# Fitting a nanobody to a cyanobacterial transferase

One tryptophan on the target is touched by all three binding loops, or CDRs, of the starting nanobody. The target is a phosphopantetheine--protein transferase from Cyanophyceae, and the site is largely helical, mixing hydrophobic and acidic side chains. All structures and binding outcomes here are computed, not measured.

Target sequence: MSLDTKLASDEIKGLGIDLAYIPWMTKLVEGYDRETLKLLFTAKEIDCCQSSSYPHRDFTVCFATKEAVAKAFGTGITEDIEWNQIEAHLTQDKLTICLHGRANVLAKRATIYLWKARWWHWDEHVLVHALAI

Starting nanobody: QVQLQESGGGLVQAGGSLRLSCAASGRTFSILLMGWFRQAPGKEREFVAAILWSSGSANYADSVKGRFTISRDNAKNTVYLQMNSLKPEDTAVYYCAALERRPGSQFEDYWGQGTQVTVSS

A model of the two together, with the target as the first chain:
């Protein structure tokens, strides 16, 4: 591996962390219909969370992931990055991130080519850690 | 705190139009989305439309798609509902709602007092 390739693959371009409280997410997802939730979540996220053994926890992981990614950009959610352009995929406790649309374009402009995520759960809280590389 | 003030309700003949407004005041920089709900006598409150405050992306209930348009004016902290091709079944009290987002994924909703829309046949 060349020095340039190694430096690029190891360079951290951003870091975001979000702590989230499951009962507040529970109120949101139970209080709003699917069309409103689609403003915040992709259809895939909604379907995966609703079929999960722990739907409200998984919704909380997905939303906290969007918050963490937005923080890693350093700008938060703006007109250029919509909530549902940051898609979290939680499969057997492994968390991966897929960007869509303008969020993906902006990541490439910032030379972010890889996202790594970790998450933890205890009691009624979720913590998500997102690295932009 | 967010305070919501609706206006624009009234009586209109079927096929007519109305435009509802909802002005938000107070701590409005943390609003995630705003929307409209309606409640007819003897029925549960139902979703009508919602708009993301940051981007203006919107969604609608199937029953109003193509007839109603939600929009926002960030400078005036105001959301609008343009209601066209009104039908008697659109008769309801229309409520403006705002969903506030705070750090730590905390959410709070706020509701207006409602404005009556009556569509005569």
């Amino acid at each position: 591996m060349s020095l340039d390739t190694k430096l690029a693959s190891d360079e951290i371009k951003g870091l975001g962390i979000d702590l989230a409280y499951i009962p507040w997410m529970t109120k949101l997802v139970e209080g709003y219909d699917r069309e409103t939730l689609k403003l915040l979540f992709t259809a895939k996220e909604i379907d995966c969370c609703q079929s999960s053994s722990y739907p409200h926890r998984d919704f909380t992981v997905c939303f906290a992931t969007k918050e963490a990614v937005a923080k890693a950009f350093g700008t938060g959610i703006t007109e250029d990055i919509e909530w549902n352009q940051i898609e979290a995929h939680l499969t057997q406790d492994k968390l991966t991130i897929c960007l869509h649309g303008r969020a993906n374009v902006l990541a490439k402009r910032a030379t972010i080519y890889l996202w790594k995520a970790r998450w933890w759960h205890w009691d009624e809280h979720v913590l998500v850690h997102a690295l932009a590389i | 705190q967010v305070q919501l003030q609706e206006s624009g309700g009234g009586l209109v003949q079927a096929g007519g139009s109305l435009r509802l407004s909802c002005a938000a005041s107070g701590r409005t920089f943390s609003i995630l989305l705003m929307g409209w709900f309606r409640q007819a006598p003897g029925k549960e409150r139902e979703f009508v439309a919602a708009i993301l405050w940051s981007s203006g992306s919107a969604n609608y209930a199937d029953s109003v798609k193509g007839r109603f348009t939600i929009s926002r004016d960030n400078a005036k902290n105001t959301v609008y509902l343009q209601m066209n091709s009104l039908k008697p079944e659109d008769t309801a009290v229309y409520y403006c709602a705002a969903l506030e987002r705070r750090p730590g994924s905390q959410f709070e909703d706020y509701w207006g007092q409602g404005t009556q829309v009556t569509v005569s046949s």

Numbering runs sequentially along each chain, without an antibody scheme. The central tryptophan is target Trp83. Mutations are always in the binder, and each mutant is built from and compared with the incumbent, the best design so far.

## CDR2 and CDR3 across the site

The first mutant changes Ser57 to Lys and Gln106 to Gly. The serine hydrogen-bonds to target Glu82, and the glutamine rests on target Trp24. Computed binding goes up, making this the incumbent. Lys57 forms a salt bridge with Glu82, while Gly106 makes little contact. Charge pairing may help, but the mutations are not tested separately.

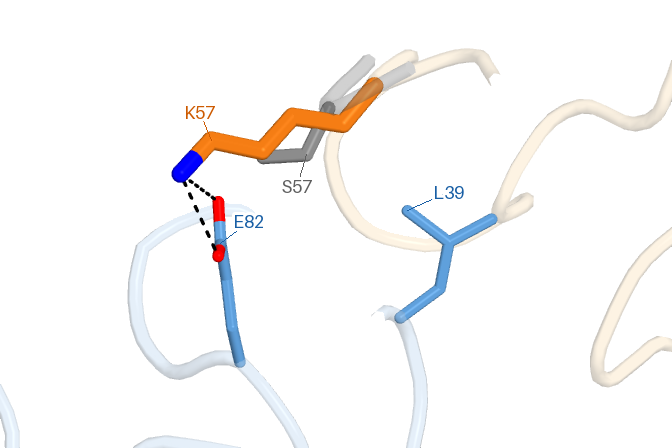
Ser57 to Lys near target Leu39 and Glu82, with the old side chain gray, the new one orange and target residues blue. The close-ups each come from a single predicted structure, whose polar contacts are dashed; the discussion ignores those that don't recur across predictions.

Next come Ala50 to Leu, Ser54 to Asn, Ser105 to Ile and Glu108 to Leu. Ser105 lies against target Trp24, while the others touch the target lightly or not steadily. The mutant is predicted to bind far worse. It has no reliable placement, so the cause stays open.

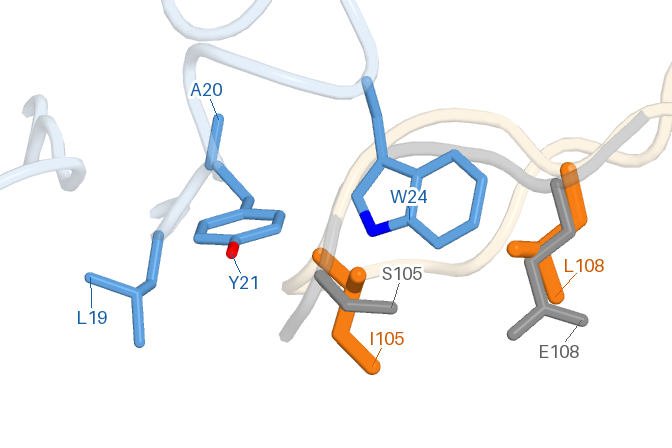
Ser105 to Ile and Glu108 to Leu near target Leu19 and Trp24.

Another mutant combines Leu33 to Trp, Ala97 to Val, Arg101 to Gln and Gly104 to Pro. Leu33 contacts target Tyr32 and Leu40, and Arg101 pairs with target Glu67 and leans on Trp83; the others contribute little contact. The predicted loss is large, with no trustworthy arrangement. Crowding by tryptophan or loop strain from proline could be responsible.

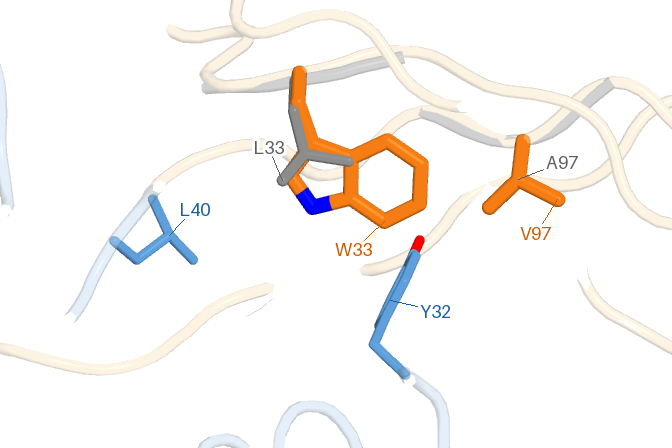
Leu33 to Trp and Ala97 to Val, overlaid on the incumbent's pose near target Tyr32 and Leu40.

Now take Ser54 to Asn, Arg101 to Leu, Pro103 to Arg and Asp109 to Pro. Only Arg101 has substantial contacts, with target Glu67 and Trp83. This mutant comes out far ahead in the prediction and becomes the incumbent. Leu101 keeps the Trp83 contact, Asn54 hydrogen-bonds to the backbone of target Thr78, and Pro109 meets target Trp24; Arg103 finds no steady partner. Binder Gly106 also gains a backbone hydrogen bond to target Leu19. No mutation can be credited alone, but the Glu67 salt bridge appears dispensable.

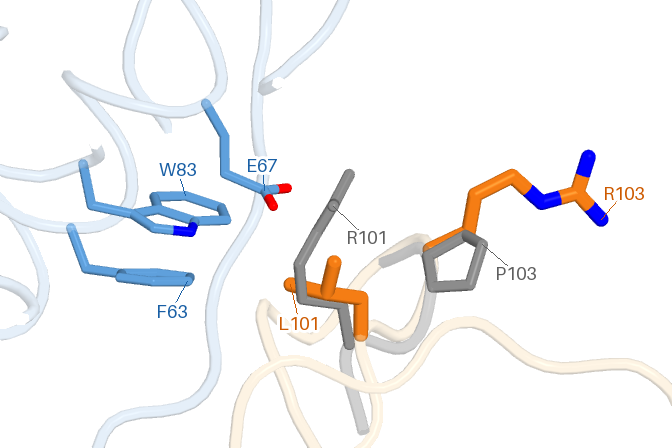
Arg101 to Leu and Pro103 to Arg near target Phe63, Glu67 and Trp83.

## The aromatic patches and their neighbours

The following mutant carries Leu52 to Tyr, Leu101 to Tyr, Gly104 to Val and Phe107 to Val. Both leucines touch target Trp83, Gly104 grazes target Leu19, and Phe107 spans target Trp24, Met25, Leu28 and Phe63. Computed binding falls steeply, and the complex is unresolved. Resizing several hydrophobic contacts together may spoil the fit.

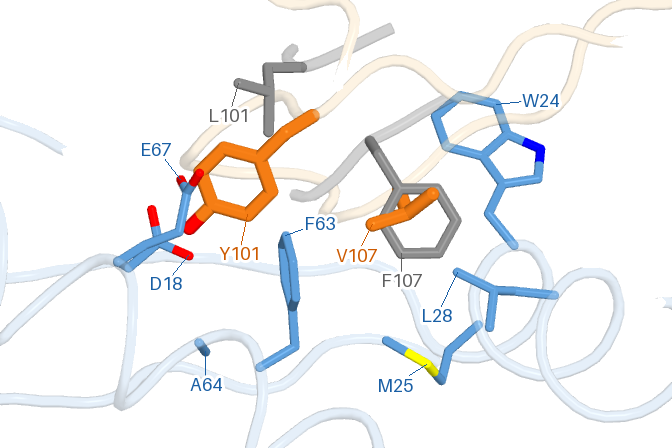
Phe107 to Val and Leu101 to Tyr, overlaid on the incumbent's pose near target Trp24, Phe63 and Glu67.

Gly104 to Ile stands alone, at a residue that skims target Leu19, Ala20 and His125. It is predicted to bind far more weakly. Ile104 settles against Leu19 and bonds through its backbone to His125, but binder Ser105 loses its backbone bond to Leu19 and Leu101 leaves target Trp83. A branched side chain probably distorts the loop.

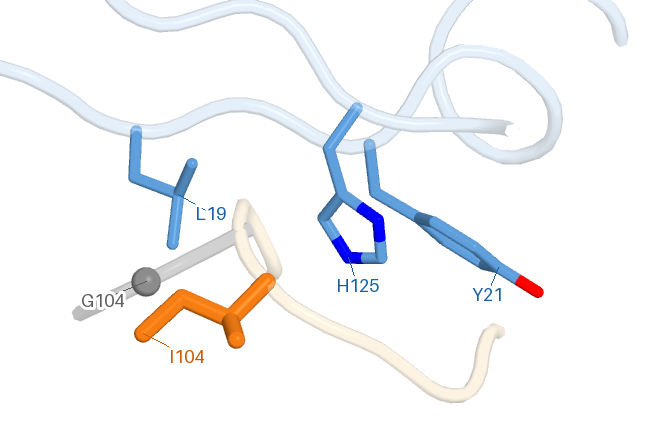
Gly104 to Ile near target Leu19, Tyr21 and His125.

Asn54 to Met and Phe107 to Ile alter the hydrogen bond to target Thr78 and the broad contact around target Trp24. The pair comes out far behind in the prediction. Met54 loses the bond, and Ile107 retains target Leu28 and Phe63 but not Trp24 or Met25. Isoleucine seems unable to cover what a flat ring covers, though either mutation could matter.

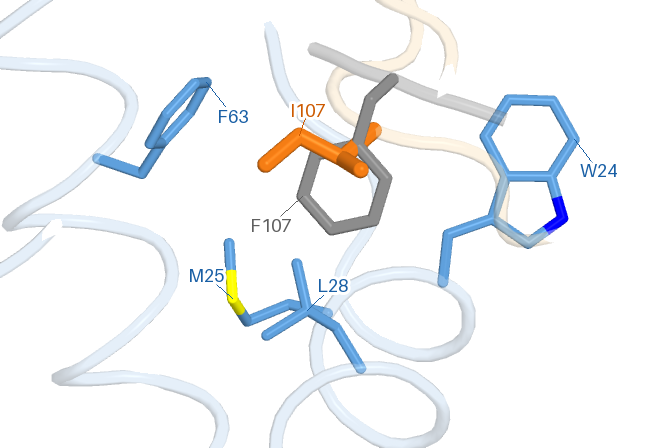
Phe107 to Ile near target Trp24, Met25, Leu28 and Phe63.

Consider Ser55 to Gly, Lys57 to Pro, Ala97 to Val and Phe107 to Tyr. Lys57 pairs with target Glu82, Phe107 covers its hydrophobic patch, and the others make glancing contacts. Computed binding drops sharply, without a dependable pose. Removing the charge or adding a hydroxyl to a greasy patch might each be costly.

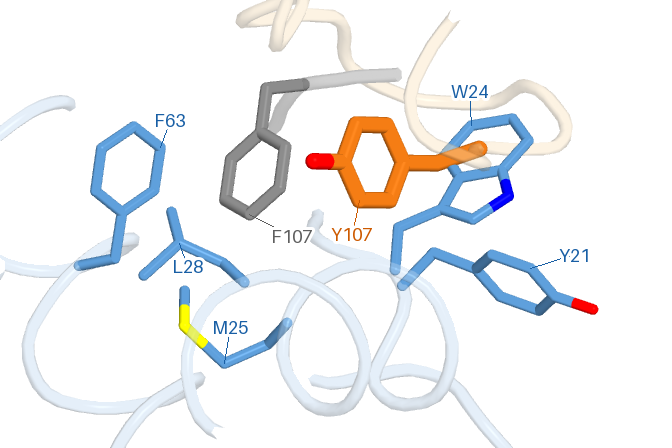
Phe107 to Tyr, overlaid on the incumbent's pose near target Trp24, Met25, Leu28 and Phe63.

## The strand edge and the surrounding contacts

Lys57 to Ser is paired with Ser105 to Gly. Besides the lysine's bridge to target Glu82, this involves a serine that touches target Trp24 and makes backbone hydrogen bonds with target Leu19 and Tyr21. The mutant is predicted to bind much worse. No convincing complex emerges, and this pair alone cannot assign blame.

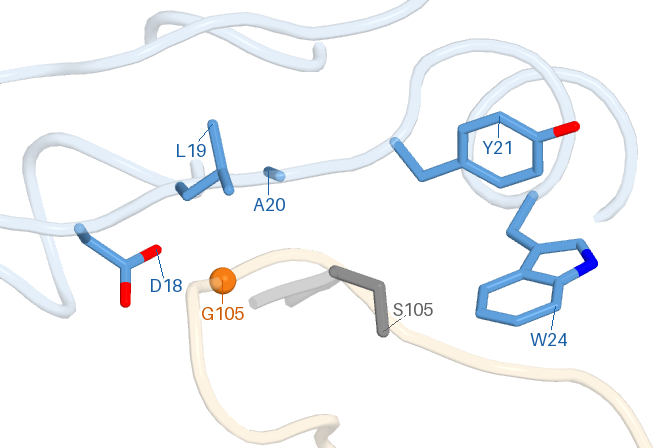
Ser105 to Gly, overlaid on the incumbent's pose near target Leu19, Tyr21 and Trp24.

Ser55 to Leu and Ser105 to Ile replace a light contact with target Glu82 and that same backbone-bonding serine. A large predicted loss follows, with placement uncertain. Both mutants containing Ile105 fare this way, suggesting little room beside the strand, though neither isolates it.

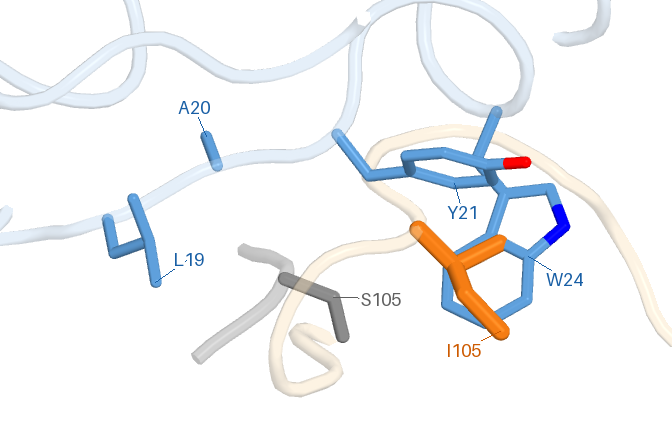
Ser105 to Ile, overlaid on the incumbent's pose near target Leu19, Tyr21 and Trp24.

Leu101 to Tyr, by itself, enlarges a residue resting on target Trp83. Computed binding goes far down. Tyr101 keeps Trp83, reaches target Phe63 and hydrogen-bonds to target Glu67, but the nanobody shifts, and binder Leu32, Leu33 and Phe37 each lose a contact. The ring's local gains apparently come at the expense of the wider fit.

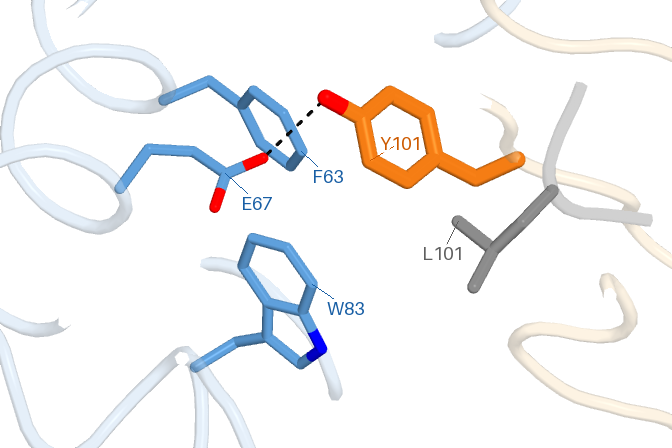
Leu101 to Tyr near target Phe63, Glu67 and Trp83, with the old binder overlaid on the new pose.

Gly106 to Arg adds a long side chain where the backbone bonds to target Leu19. The mutant falls far behind in the prediction. Arg106 lies on target Trp24 in place of that bond, and the pose moves, again costing contacts at binder Leu32, Leu33 and Phe37. Glycine probably allows a closer approach to the strand.

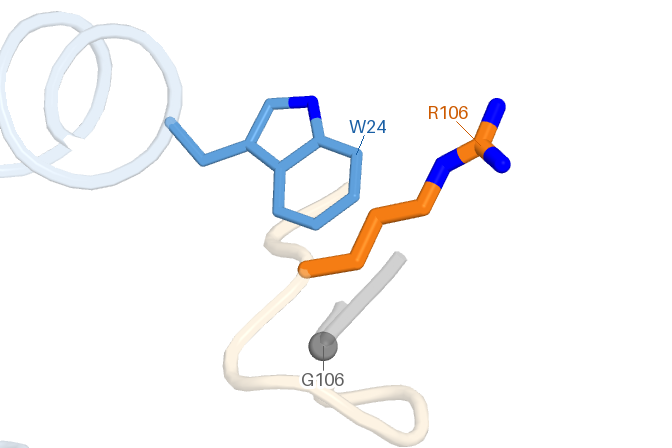
Gly106 to Arg near target Trp24, with the old binder overlaid on the new pose.

Leu101 to Met and Gly106 to Leu revisit the contacts with target Trp83 and Leu19. Predicted binding is much weaker. Met101 trades Trp83 for target Phe63 and Glu67, while Leu106 meets target Trp24 and Met25. Binder Ser105 loses its bond to target Tyr21, and Phe107 leaves target Leu28, so the new side chains may displace their neighbours.

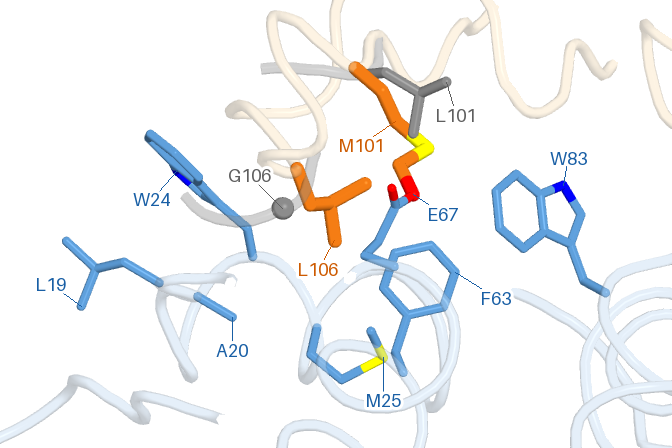
Gly106 to Leu and Leu101 to Met near target Trp24, Met25, Phe63 and Trp83.

Asn54 to Ser and Pro109 to Gly change the residues touching target Thr78 and Trp24, respectively. The predicted loss is severe, and the binder has no settled position. A shorter hydrogen-bonding group or a floppier loop could explain it.

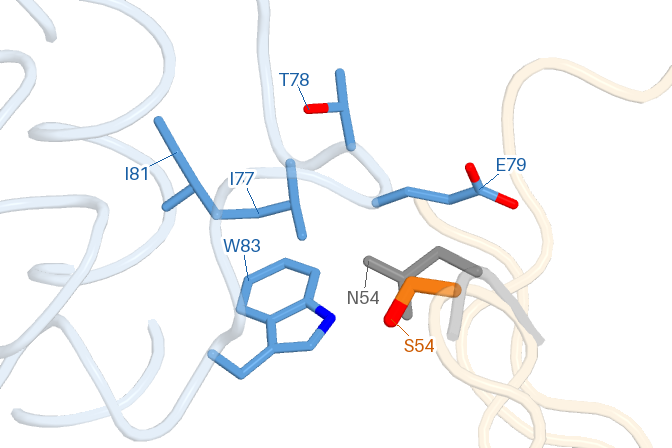
Asn54 to Ser near target Thr78, Glu79 and Trp83.

## The CDR3 backbone and its surroundings

Ser105 to Gly now comes alone, replacing the residue that bonds to target Leu19 and Tyr21 and touches Trp24. It is predicted to bind more tightly and becomes the incumbent. Gly105 itself only brushes the target, but binder Gly104 takes over backbone bonding to Leu19, Gly106 switches to target Glu67, and binder Arg102 reaches Trp24. Flexibility probably lets the loop reseat. This also points to Lys57 to Ser as the liability in the earlier pairing.

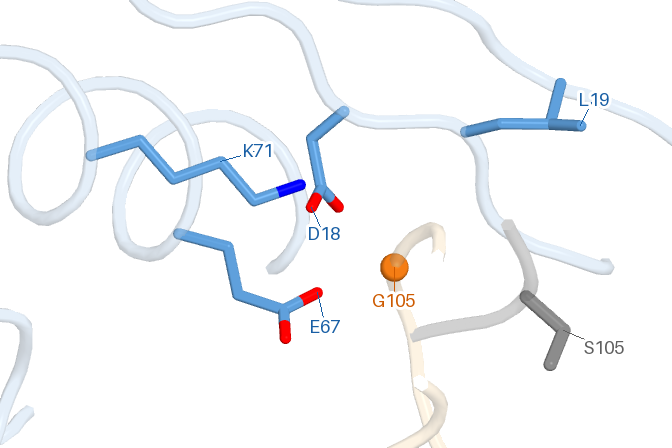
Ser105 to Gly near target Asp18, Leu19, Glu67 and Lys71, with the old binder overlaid on the new pose.

The next mutant has Leu101 to His, Gly105 to Gln, Gly106 to Arg and Phe107 to Leu. Leu101 now touches target Phe63 and Trp83, the glycines lie by target Glu67, and Phe107 covers its usual patch. Computed binding plunges, leaving no credible pose. Lost hydrophobic packing and a crowded loop are both plausible causes.

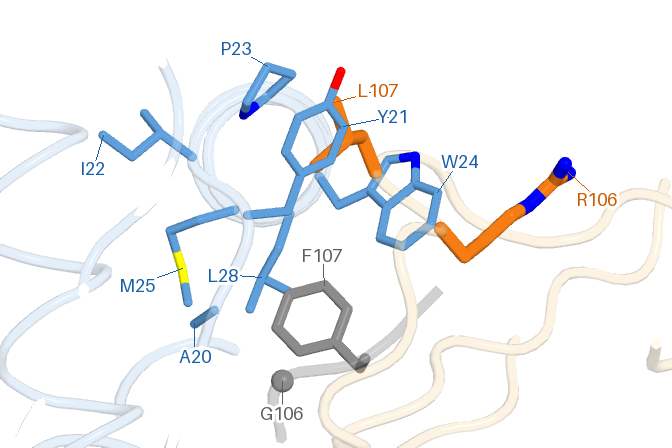
Phe107 to Leu and Gly106 to Arg, overlaid on the incumbent's pose near target Trp24, Met25 and Leu28.

Asn59 to Ser joins Arg103 to Lys, Gly104 to Ser and Gly105 to Gln. Asn59 hydrogen-bonds to target Asp33 and Thr36, Gly104 bonds to target Leu19 and Lys71, and the others graze Lys71. The mutant is predicted to bind far worse. In a shifted pose, Ser59 keeps Thr36 but loses Asp33, and Lys103 bridges to target Asp18 and Glu67 while approaching the like-charged Lys71. The backbone bonds at binder positions 104 and 106 disappear, which may outweigh the new salt bridges.

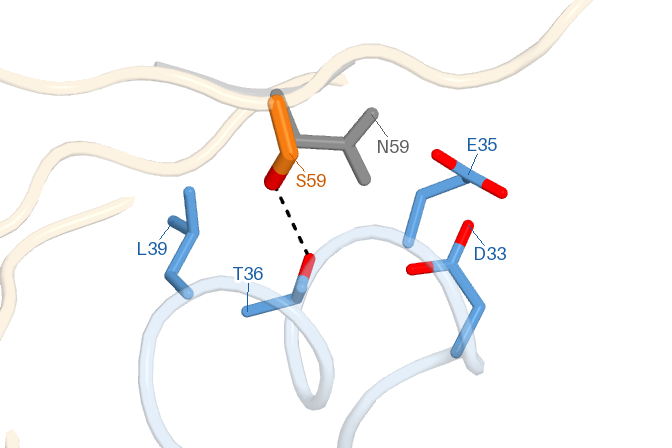
Asn59 to Ser near target Asp33, Glu35, Thr36 and Leu39.

Then come Arg103 to Gly, Gly104 to Tyr, Gly106 to Met and Pro109 to Tyr. Arg103 skims target Lys71, the glycines bond to target Leu19, Lys71 and Glu67, and Pro109 rests on target Trp24. The prediction puts this mutant far behind, with no secure placement. Bulk replacing the glycines is a likely, unisolated cause.

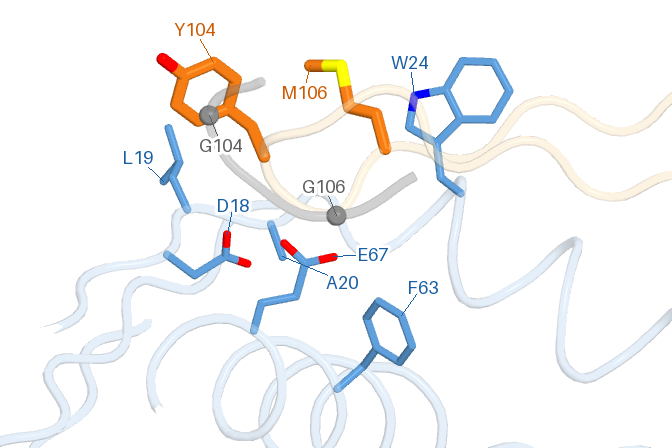
Gly104 to Tyr and Gly106 to Met near target Leu19, Trp24 and Glu67.

## What the target asks of a binder

The best design is the mutant made by Ser105 to Gly alone. It carries Asn54, Lys57, Leu101, Arg103, Gly105, Gly106 and Pro109, has a confidently modelled interface, and is predicted to bind far better than the start.

Final nanobody: QVQLQESGGGLVQAGGSLRLSCAASGRTFSILLMGWFRQAPGKEREFVAAILWNSGKANYADSVKGRFTISRDNAKNTVYLQMNSLKPEDTAVYYCAALELRRGGGFEPYWGQGTQVTVSS

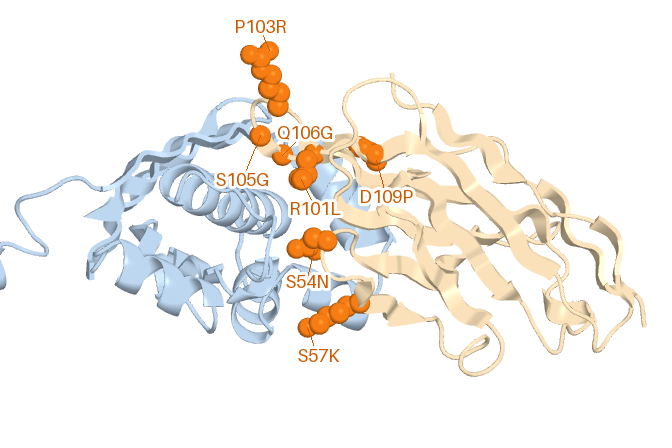
The final complex, with the target pale blue, the binder pale orange and side chains differing from the start as orange spheres.

The predictions favor binder leucines at 32, 52 and 101 around target Trp83, with Phe107 spanning target Trp24, Met25, Leu28 and Phe63, and Pro109 beside Trp24. Binder Leu33, Phe37 and Phe47 surround target Tyr32. On the polar side, they favor Lys57 opposite target Glu82 and Asn59 bonding to target Asp33 and Thr36. Several of these preferences rest on combined mutations, and Leu32, Phe37 and Phe47 are never varied.

The predictions also favor glycines at binder positions 104 to 106, letting the backbone reach target Leu19, Glu67 and Lys71. They argue against bulk in that stretch, tyrosine at 101, and new local contacts that unseat the rest of the interface.